Interviewer: The target is cysteine dioxygenase from Planctomycetota: MDTLLKNFIDRLESLPDKPSSDTLKTCLLEIDRRQLPIKEYTGFSSQGYKRNVVHVSGKCEIAVICFKKEQFTPIHDHGGSIGVTIVREGAMTEELFIKQPTGMITPTFTRKYRKGELAYINTATIHRISNTHTDDLVTINIYFPPLTLMNLYNLGNTQVEKWFADYSDFKGLIPR

The starting minibinder is: MIDDRNLRNVRLVEEVPEDELDAVAAERGLELIFEFKGVDVRFYARSDGSYYSAVRHEGTWYLRKHKN

The two are predicted to dock like this:
Amino acid sequence: MDTLLKNFIDRLESLPDKPSSDTLKTCLLEIDRRQLPIKEYTGFSSQGYKRNVVHVSGKCEIAVICFKKEQFTPIHDHGGSIGVTIVREGAMTEELFIKQPTGMITPTFTRKYRKGELAYINTATIHRISNTHTDDLVTINIYFPPLTLMNLYNLGNTQVEKWFADYSDFKGLIPR
Amino acid sequence: MIDDRNLRNVRLVEEVPEDELDAVAAERGLELIFEFKGVDVRFYARSDGSYYSAVRHEGTWYLRKHKN
């Protein structure tokens, strides 16, 4: 593993559990985010956005998430995790939702992020991330604790599906 | 846009109470081959060459079978 990336990981591992947004911002200002060596973790799929796990521990997870034009995530929460998304390349569109007591979700805001900007995630965040631009979107995503499970929401009903992290590709733990 | 939920290489097999995973794994012939340091994720192999993993969230283990 590259020394700059290892040092960044070690810095994150030194943080308290579920650090505040201010703590995360301070940590990220200490690092030139443009120089984090993520090329070997930058990968795309023609069938949808692609999640590339860089690091996972009991405390945190780092994933590079890549979107070709017009690719998007489902509407999801973060299973109780908090974190931050760094826009490394391209531009990111974030649609935000709030969950009603009935279980229905309602859109609230749409935000747009440019290269170098930070989008924070708290335990209540429900959103859909998309690439509404023609250029590739590359994001660096940091979660405390790891994003092992997400609930997936549908507009127009209260049906909720579960997404489970697939770490099988991380360090070749399971062949293929 | 393709829904990424259809791109998963795993399927959910069983939801297992937190304290029952070892017994369920033994019953199914699953041998632990790896677990992450402090992460609630375990990987198992079975003698038939299939692979399983378990992810714990809020007191429940989600046992999943991986595609070959």

Designer: All the structures and outcomes here are computed predictions, not experimental measurements.

Interviewer: Good or bad for binding: D4G+Y51F in the binder?

Designer: Neither, by prediction. The starting binder has no reliable placement on the target. In the variant, loop residue G4 only grazes the target's Y49, F72, T73 and P74, while F51 in strand 4 rests against target I174. These contacts bring no clear advantage, so the start remains the parent sequence.

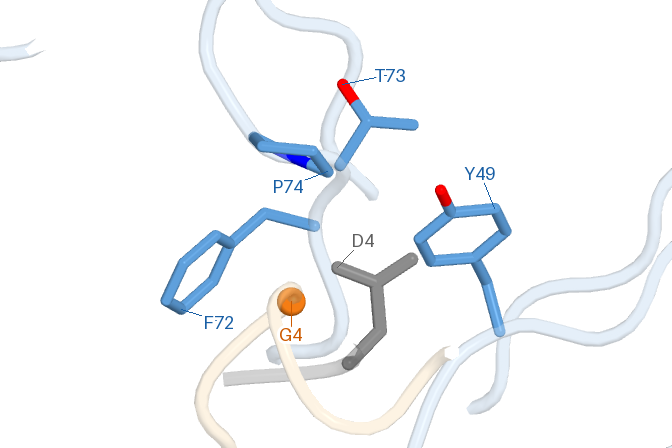
D4G near target Y49, F72, T73 and P74, with the old binder overlaid on the new pose, the old side chain in gray, the new residue in orange and target residues in blue. In every panel, a dashed line is a polar contact in that particular model; the text follows the consensus of the predictions, so the two can differ.

Interviewer: Would you expect H57F to destabilise the binder–target complex?

Designer: Yes, the complex is likely destabilised. A polar ring in the binder's strand 4 becomes a hydrophobic one. Neither version docks convincingly, so contacts cannot explain the decline.

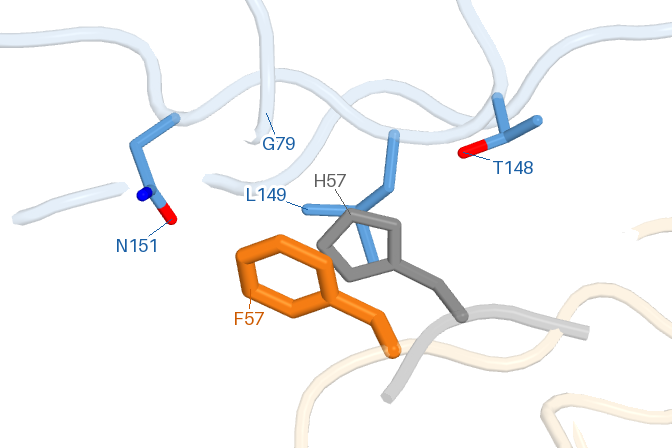
H57F with target G79, T148, L149 and N151.

Interviewer: What's D4Y+V55R likely to do to binding?

Designer: Likely diminish it. The binder gains an aromatic ring in a loop and a long, charged side chain in strand 4. With no dependable pose before or after, I can't say which replacement is responsible. Neither is kept.

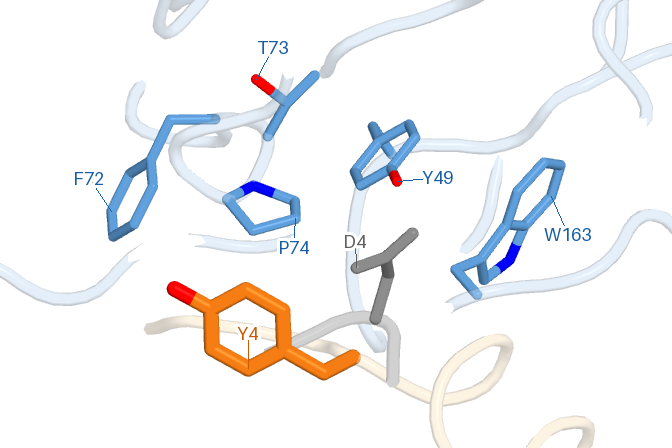
D4Y with target Y49, F72, T73, P74 and W163.

Interviewer: Quick question: does H57R make the binder bind the target better?

Designer: No, it is predicted to bind worse, again without a settled pose. Both phenylalanine and arginine fall short here, which suggests that histidine's size or hydrogen bonding suits this strand position. The binder keeps H57.

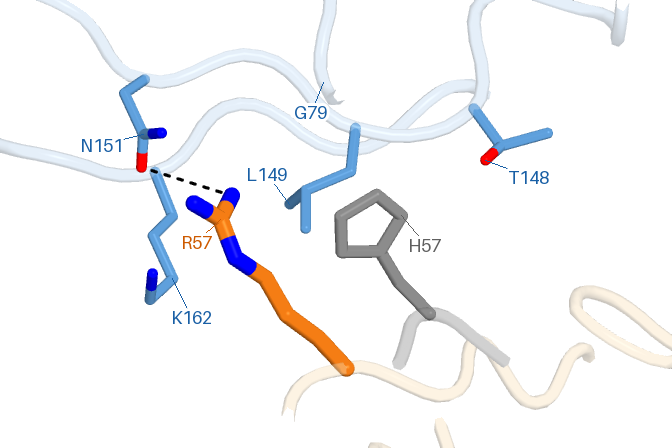
H57R with target G79, T148, L149, N151 and K162.

Interviewer: Good or bad for binding: F36V+Y62M?

Designer: Likely neither. The parent sequence has no trustworthy pose for comparison. In the variant, V36 in strand 2 lies against target P145, and M62 in strand 5 finds no consistent partner. The parent sequence stays as it is.

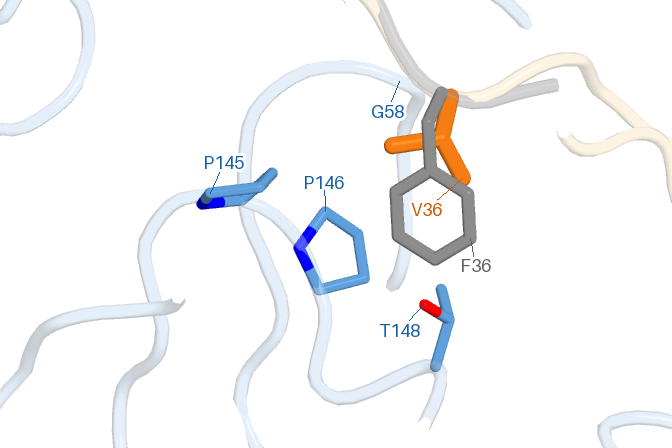
F36V near target G58, P145, P146 and T148, with the old binder overlaid on the new pose.

Interviewer: Would you expect R64L to destabilise the complex?

Designer: No, the complex is likely stabilised, and by a large margin. The previously unplaced binder now takes a defined position, with L64 in strand 5 against target F164. Leucine offers that aromatic ring a compact hydrophobic surface, whereas arginine probably carries a charge that is costly to bury there. This variant becomes the parent sequence.

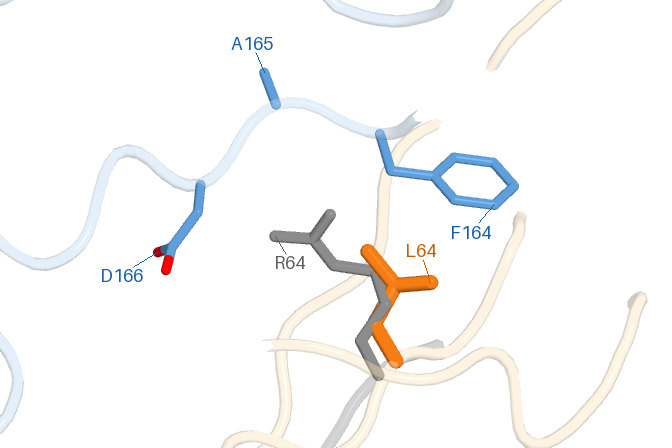
R64L with target F164, A165 and D166.

Interviewer: What's F34R+F43Y likely to do to binding?

Designer: Likely enhance it. In the binder's strand 2, F34 leans on target L173, while R34 instead hydrogen-bonds to the backbone of target S168 and F170. In strand 3, F43 contacts target Y167, S168, L173 and I174. Y43 still lies against Y167 and S168, and adds hydrogen bonds to their backbone and to target D166.

The binder also shifts, bringing its V55 onto target F164, while its I2 leaves target G48 and its D4 leaves target Y49. The target loop around S168 seems to welcome hydrogen-bond donors, though neither replacement can take the credit alone. Both carry forward.

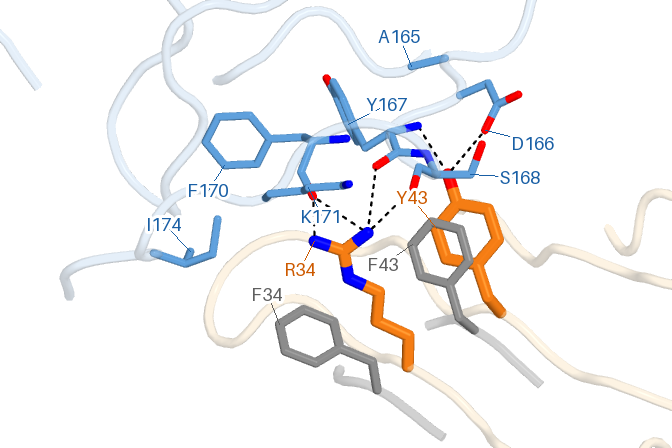
F34R+F43Y with target D166, Y167, S168, F170 and nearby residues.

Interviewer: Does I2V+D40G make the binder bind better?

Designer: Yes, predicted binding goes up. Loop residue I2 has no lasting target contact, and V2 only brushes target F72. Position 40 in strand 3 has no regular partner as either aspartate or glycine, but neighbouring V39 gains contact with target P146. Glycine might let that binder loop settle more easily, although this step doesn't separate the replacements. Both join the parent sequence.

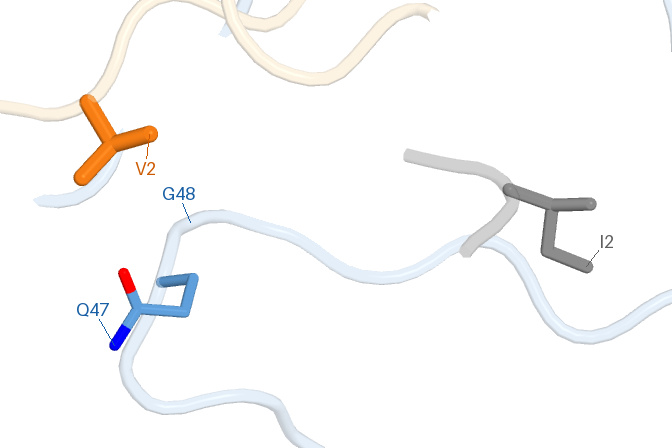
I2V near target Q47 and G48, with the old binder overlaid on the new pose.

Interviewer: Good or bad for binding: V2K+V39W?

Designer: Very bad, the predictions say. Binder position 2 trades a glancing contact with target F72 for equally light ones with Q47 and G48. The binder's V39 nestles against target V56, S57 and P146, whereas W39 spreads over P145, P146, T148, Y167 and L173 and hydrogen-bonds to the P146 backbone.

The pose moves. Binder R5 meets target R51 and binder L12 meets target F164, but R34 exchanges its hydrogen bonds to the backbone of target Y167, S168 and F170 for bonding to that of L173. Tryptophan may be too bulky for the original fit, though the lysine could contribute. Neither is kept.

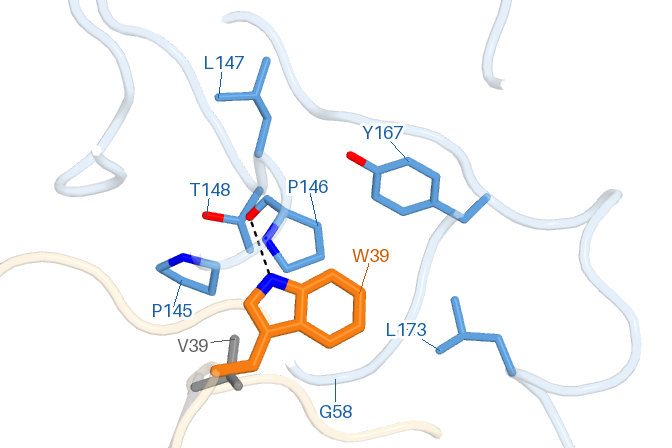
V39W near target P145, P146, T148, Y167 and L173, with the old binder overlaid on the new pose.

Interviewer: Would you expect R5W+Y43V to destabilise the complex?

Designer: Yes, it is likely destabilised. Binder loop residue R5 lies against target L152 and hydrogen-bonds to N154, while W5 contacts target Q47 instead. V43 loses the tyrosine's hold on target D166, Y167 and S168, and binder R34 loses its bond to the S168 backbone. Lost polar contacts at either site could explain the decline, and the parent sequence stands.

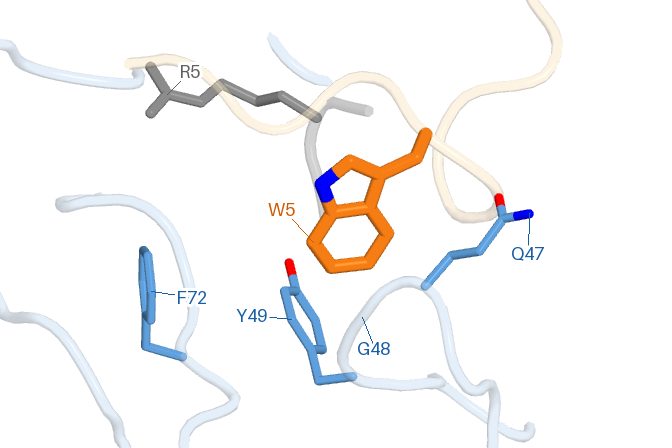
R5W near target Q47, G48, Y49 and F72, with the old binder overlaid on the new pose.

Interviewer: What's Y43N+V55I likely to do to binding?

Designer: Likely nothing. N43 gives up the tyrosine's hydrogen bonds and only skims target S168, and binder R34 lets go of the target backbone at Y167 and S168. However, I55 keeps valine's contacts with target T148 and F164 and also reaches A165. As the pose shifts, binder N9 hydrogen-bonds to target D166, binder V10 rests against that aspartate, and binder L12 meets F164. These gains may offset the losses, so Y43 appears dispensable in some settings. The parent sequence is unchanged.

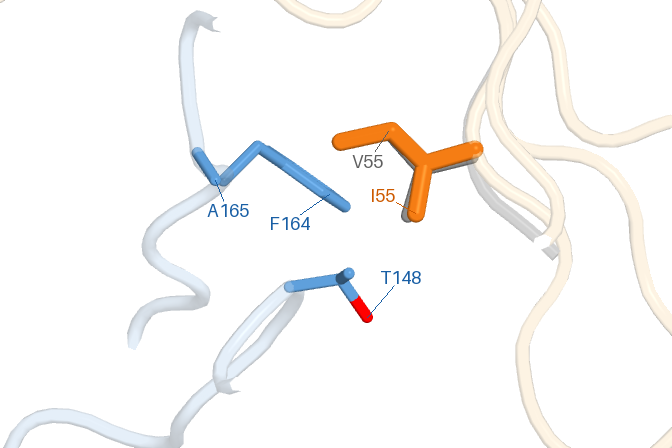
V55I with target T148, F164 and A165.

Interviewer: Quick question: does R8H make the binder bind better?

Designer: No, predicted binding stays about the same. Neither side chain at this binder loop position engages the target consistently, which probably explains the indifference. R8 stays.

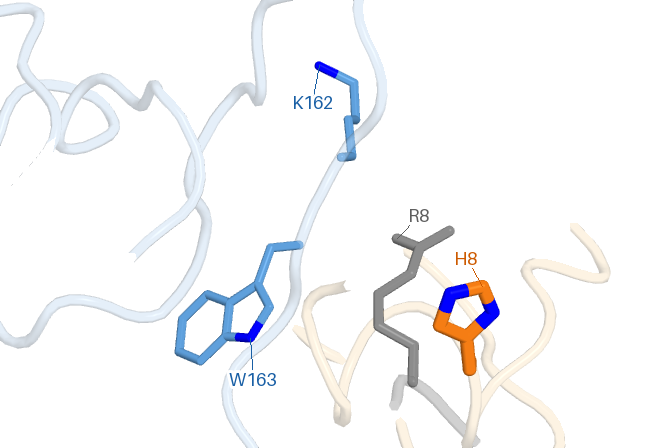
R8H with target K162 and W163.

Interviewer: Good or bad for binding: Y62M+L64Y?

Designer: Bad, with a large predicted loss. In the binder's strand 5, Y62 sits against target L149, K162 and F164, and L64 also meets F164. M62 holds none of these contacts, and Y64 lies against L149 instead.

The binder repositions, pairing the backbones of its N6 and R8 with those of target D166 and F164, respectively, and R8 forms a salt bridge with D166. Meanwhile F36 leaves target V56, V41 leaves target Y167, and Y43 loses its bond to D166. The new polar links apparently cannot make up for the disrupted packing. Y62M also appears in an earlier neutral pair, but on a parent sequence with no settled pose, so I can't blame L64Y alone. Both are dropped.

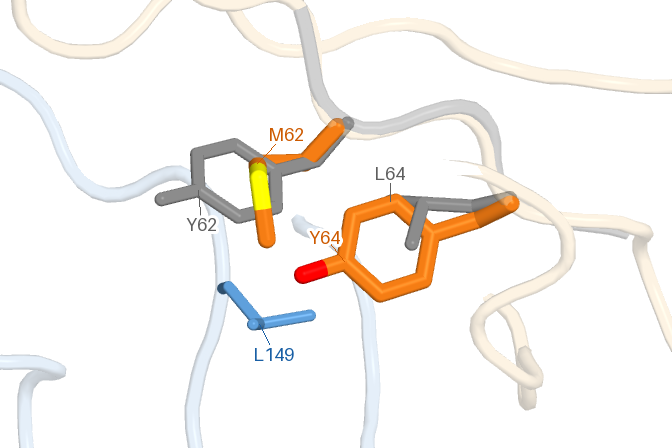
Y62M+L64Y near target L149, with the old binder overlaid on the new pose.

Interviewer: Would you expect D4I to destabilise the complex?

Designer: No, its stability likely stays the same. In the current parent sequence, loop residue D4 both touches and hydrogen-bonds to target Y49. Isoleucine keeps the contact without the bond, suggesting that the bond adds little or that hydrophobic packing makes up for it. D4 is retained.

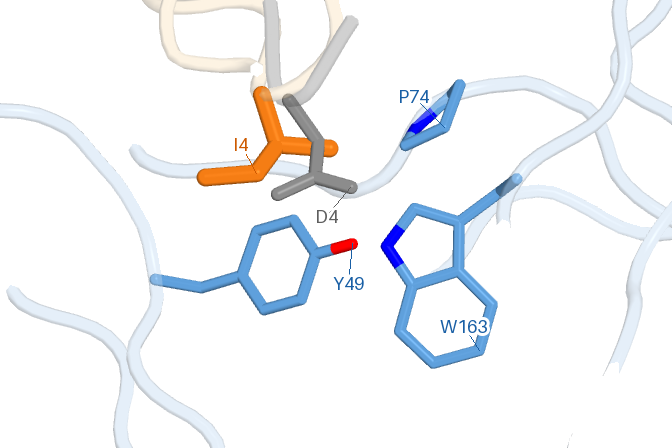
D4I with target Y49, P74 and W163.

Interviewer: What's V2S likely to do to binding?

Designer: Likely nothing. Binder V2 just grazes target F72, while S2 hydrogen-bonds to the backbone of target Y49. A bond from a loop at the chain's end may scarcely repay the cost of displacing water and restricting motion. V2 stays.

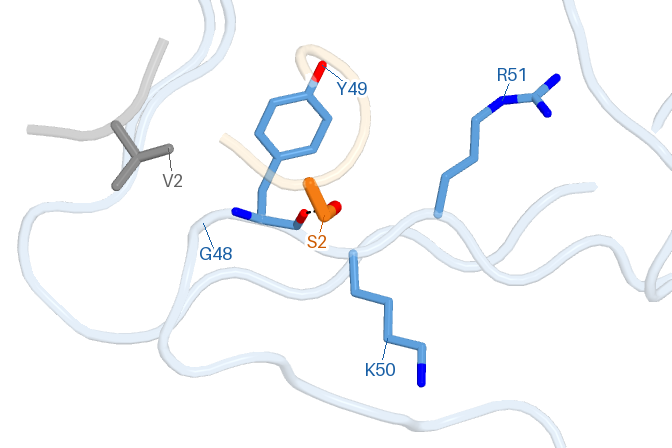
V2S near target G48, Y49, K50 and R51, with the old binder overlaid on the new pose.

Interviewer: Which design comes out best overall?

Designer: The one carrying I2V+F34R+D40G+F43Y+R64L, which is predicted to bind far better than the start and has a confidently modelled interface: MVDDRNLRNVRLVEEVPEDELDAVAAERGLELIREFKGVGVRYYARSDGSYYSAVRHEGTWYLLKHKN

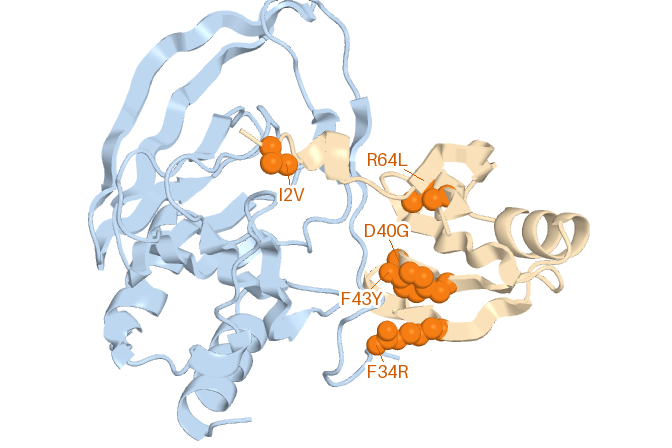
The whole final complex, with the target pale blue, the binder pale orange and the side chains that differ from the start as orange spheres.

Interviewer: So what does this target want from a binder?

Designer: The predictions favor hydrophobic packing around target F164. Leucine at binder position 64 has the clearest support, with V55 and Y62 sharing that patch. Nearby, they prefer histidine at 57, which in the best design contacts target G79 and L149 and hydrogen-bonds to the G79 backbone.

They also favor hydrogen-bond donors facing the target loop from D166 to F170, supplied together by R34 and Y43. Nonpolar binder residues fill in around them: F36 against target V56, Y167, F170 and I174, V41 against Y167, and a compact V39 against V56, S57 and P146. The I2V+D40G pair helps too. At the edges, binder R5 meets target L152 and N154, and binder K37 meets target R176, while positions 2, 4 and 8 tolerate the single replacements tried.

The predictions argue against arginine at 64 and against phenylalanine or arginine at 57. On the less certain evidence of paired replacements, they also discourage bulky rings at 39 or 64, arginine at 55, and giving up R5 and Y43 together.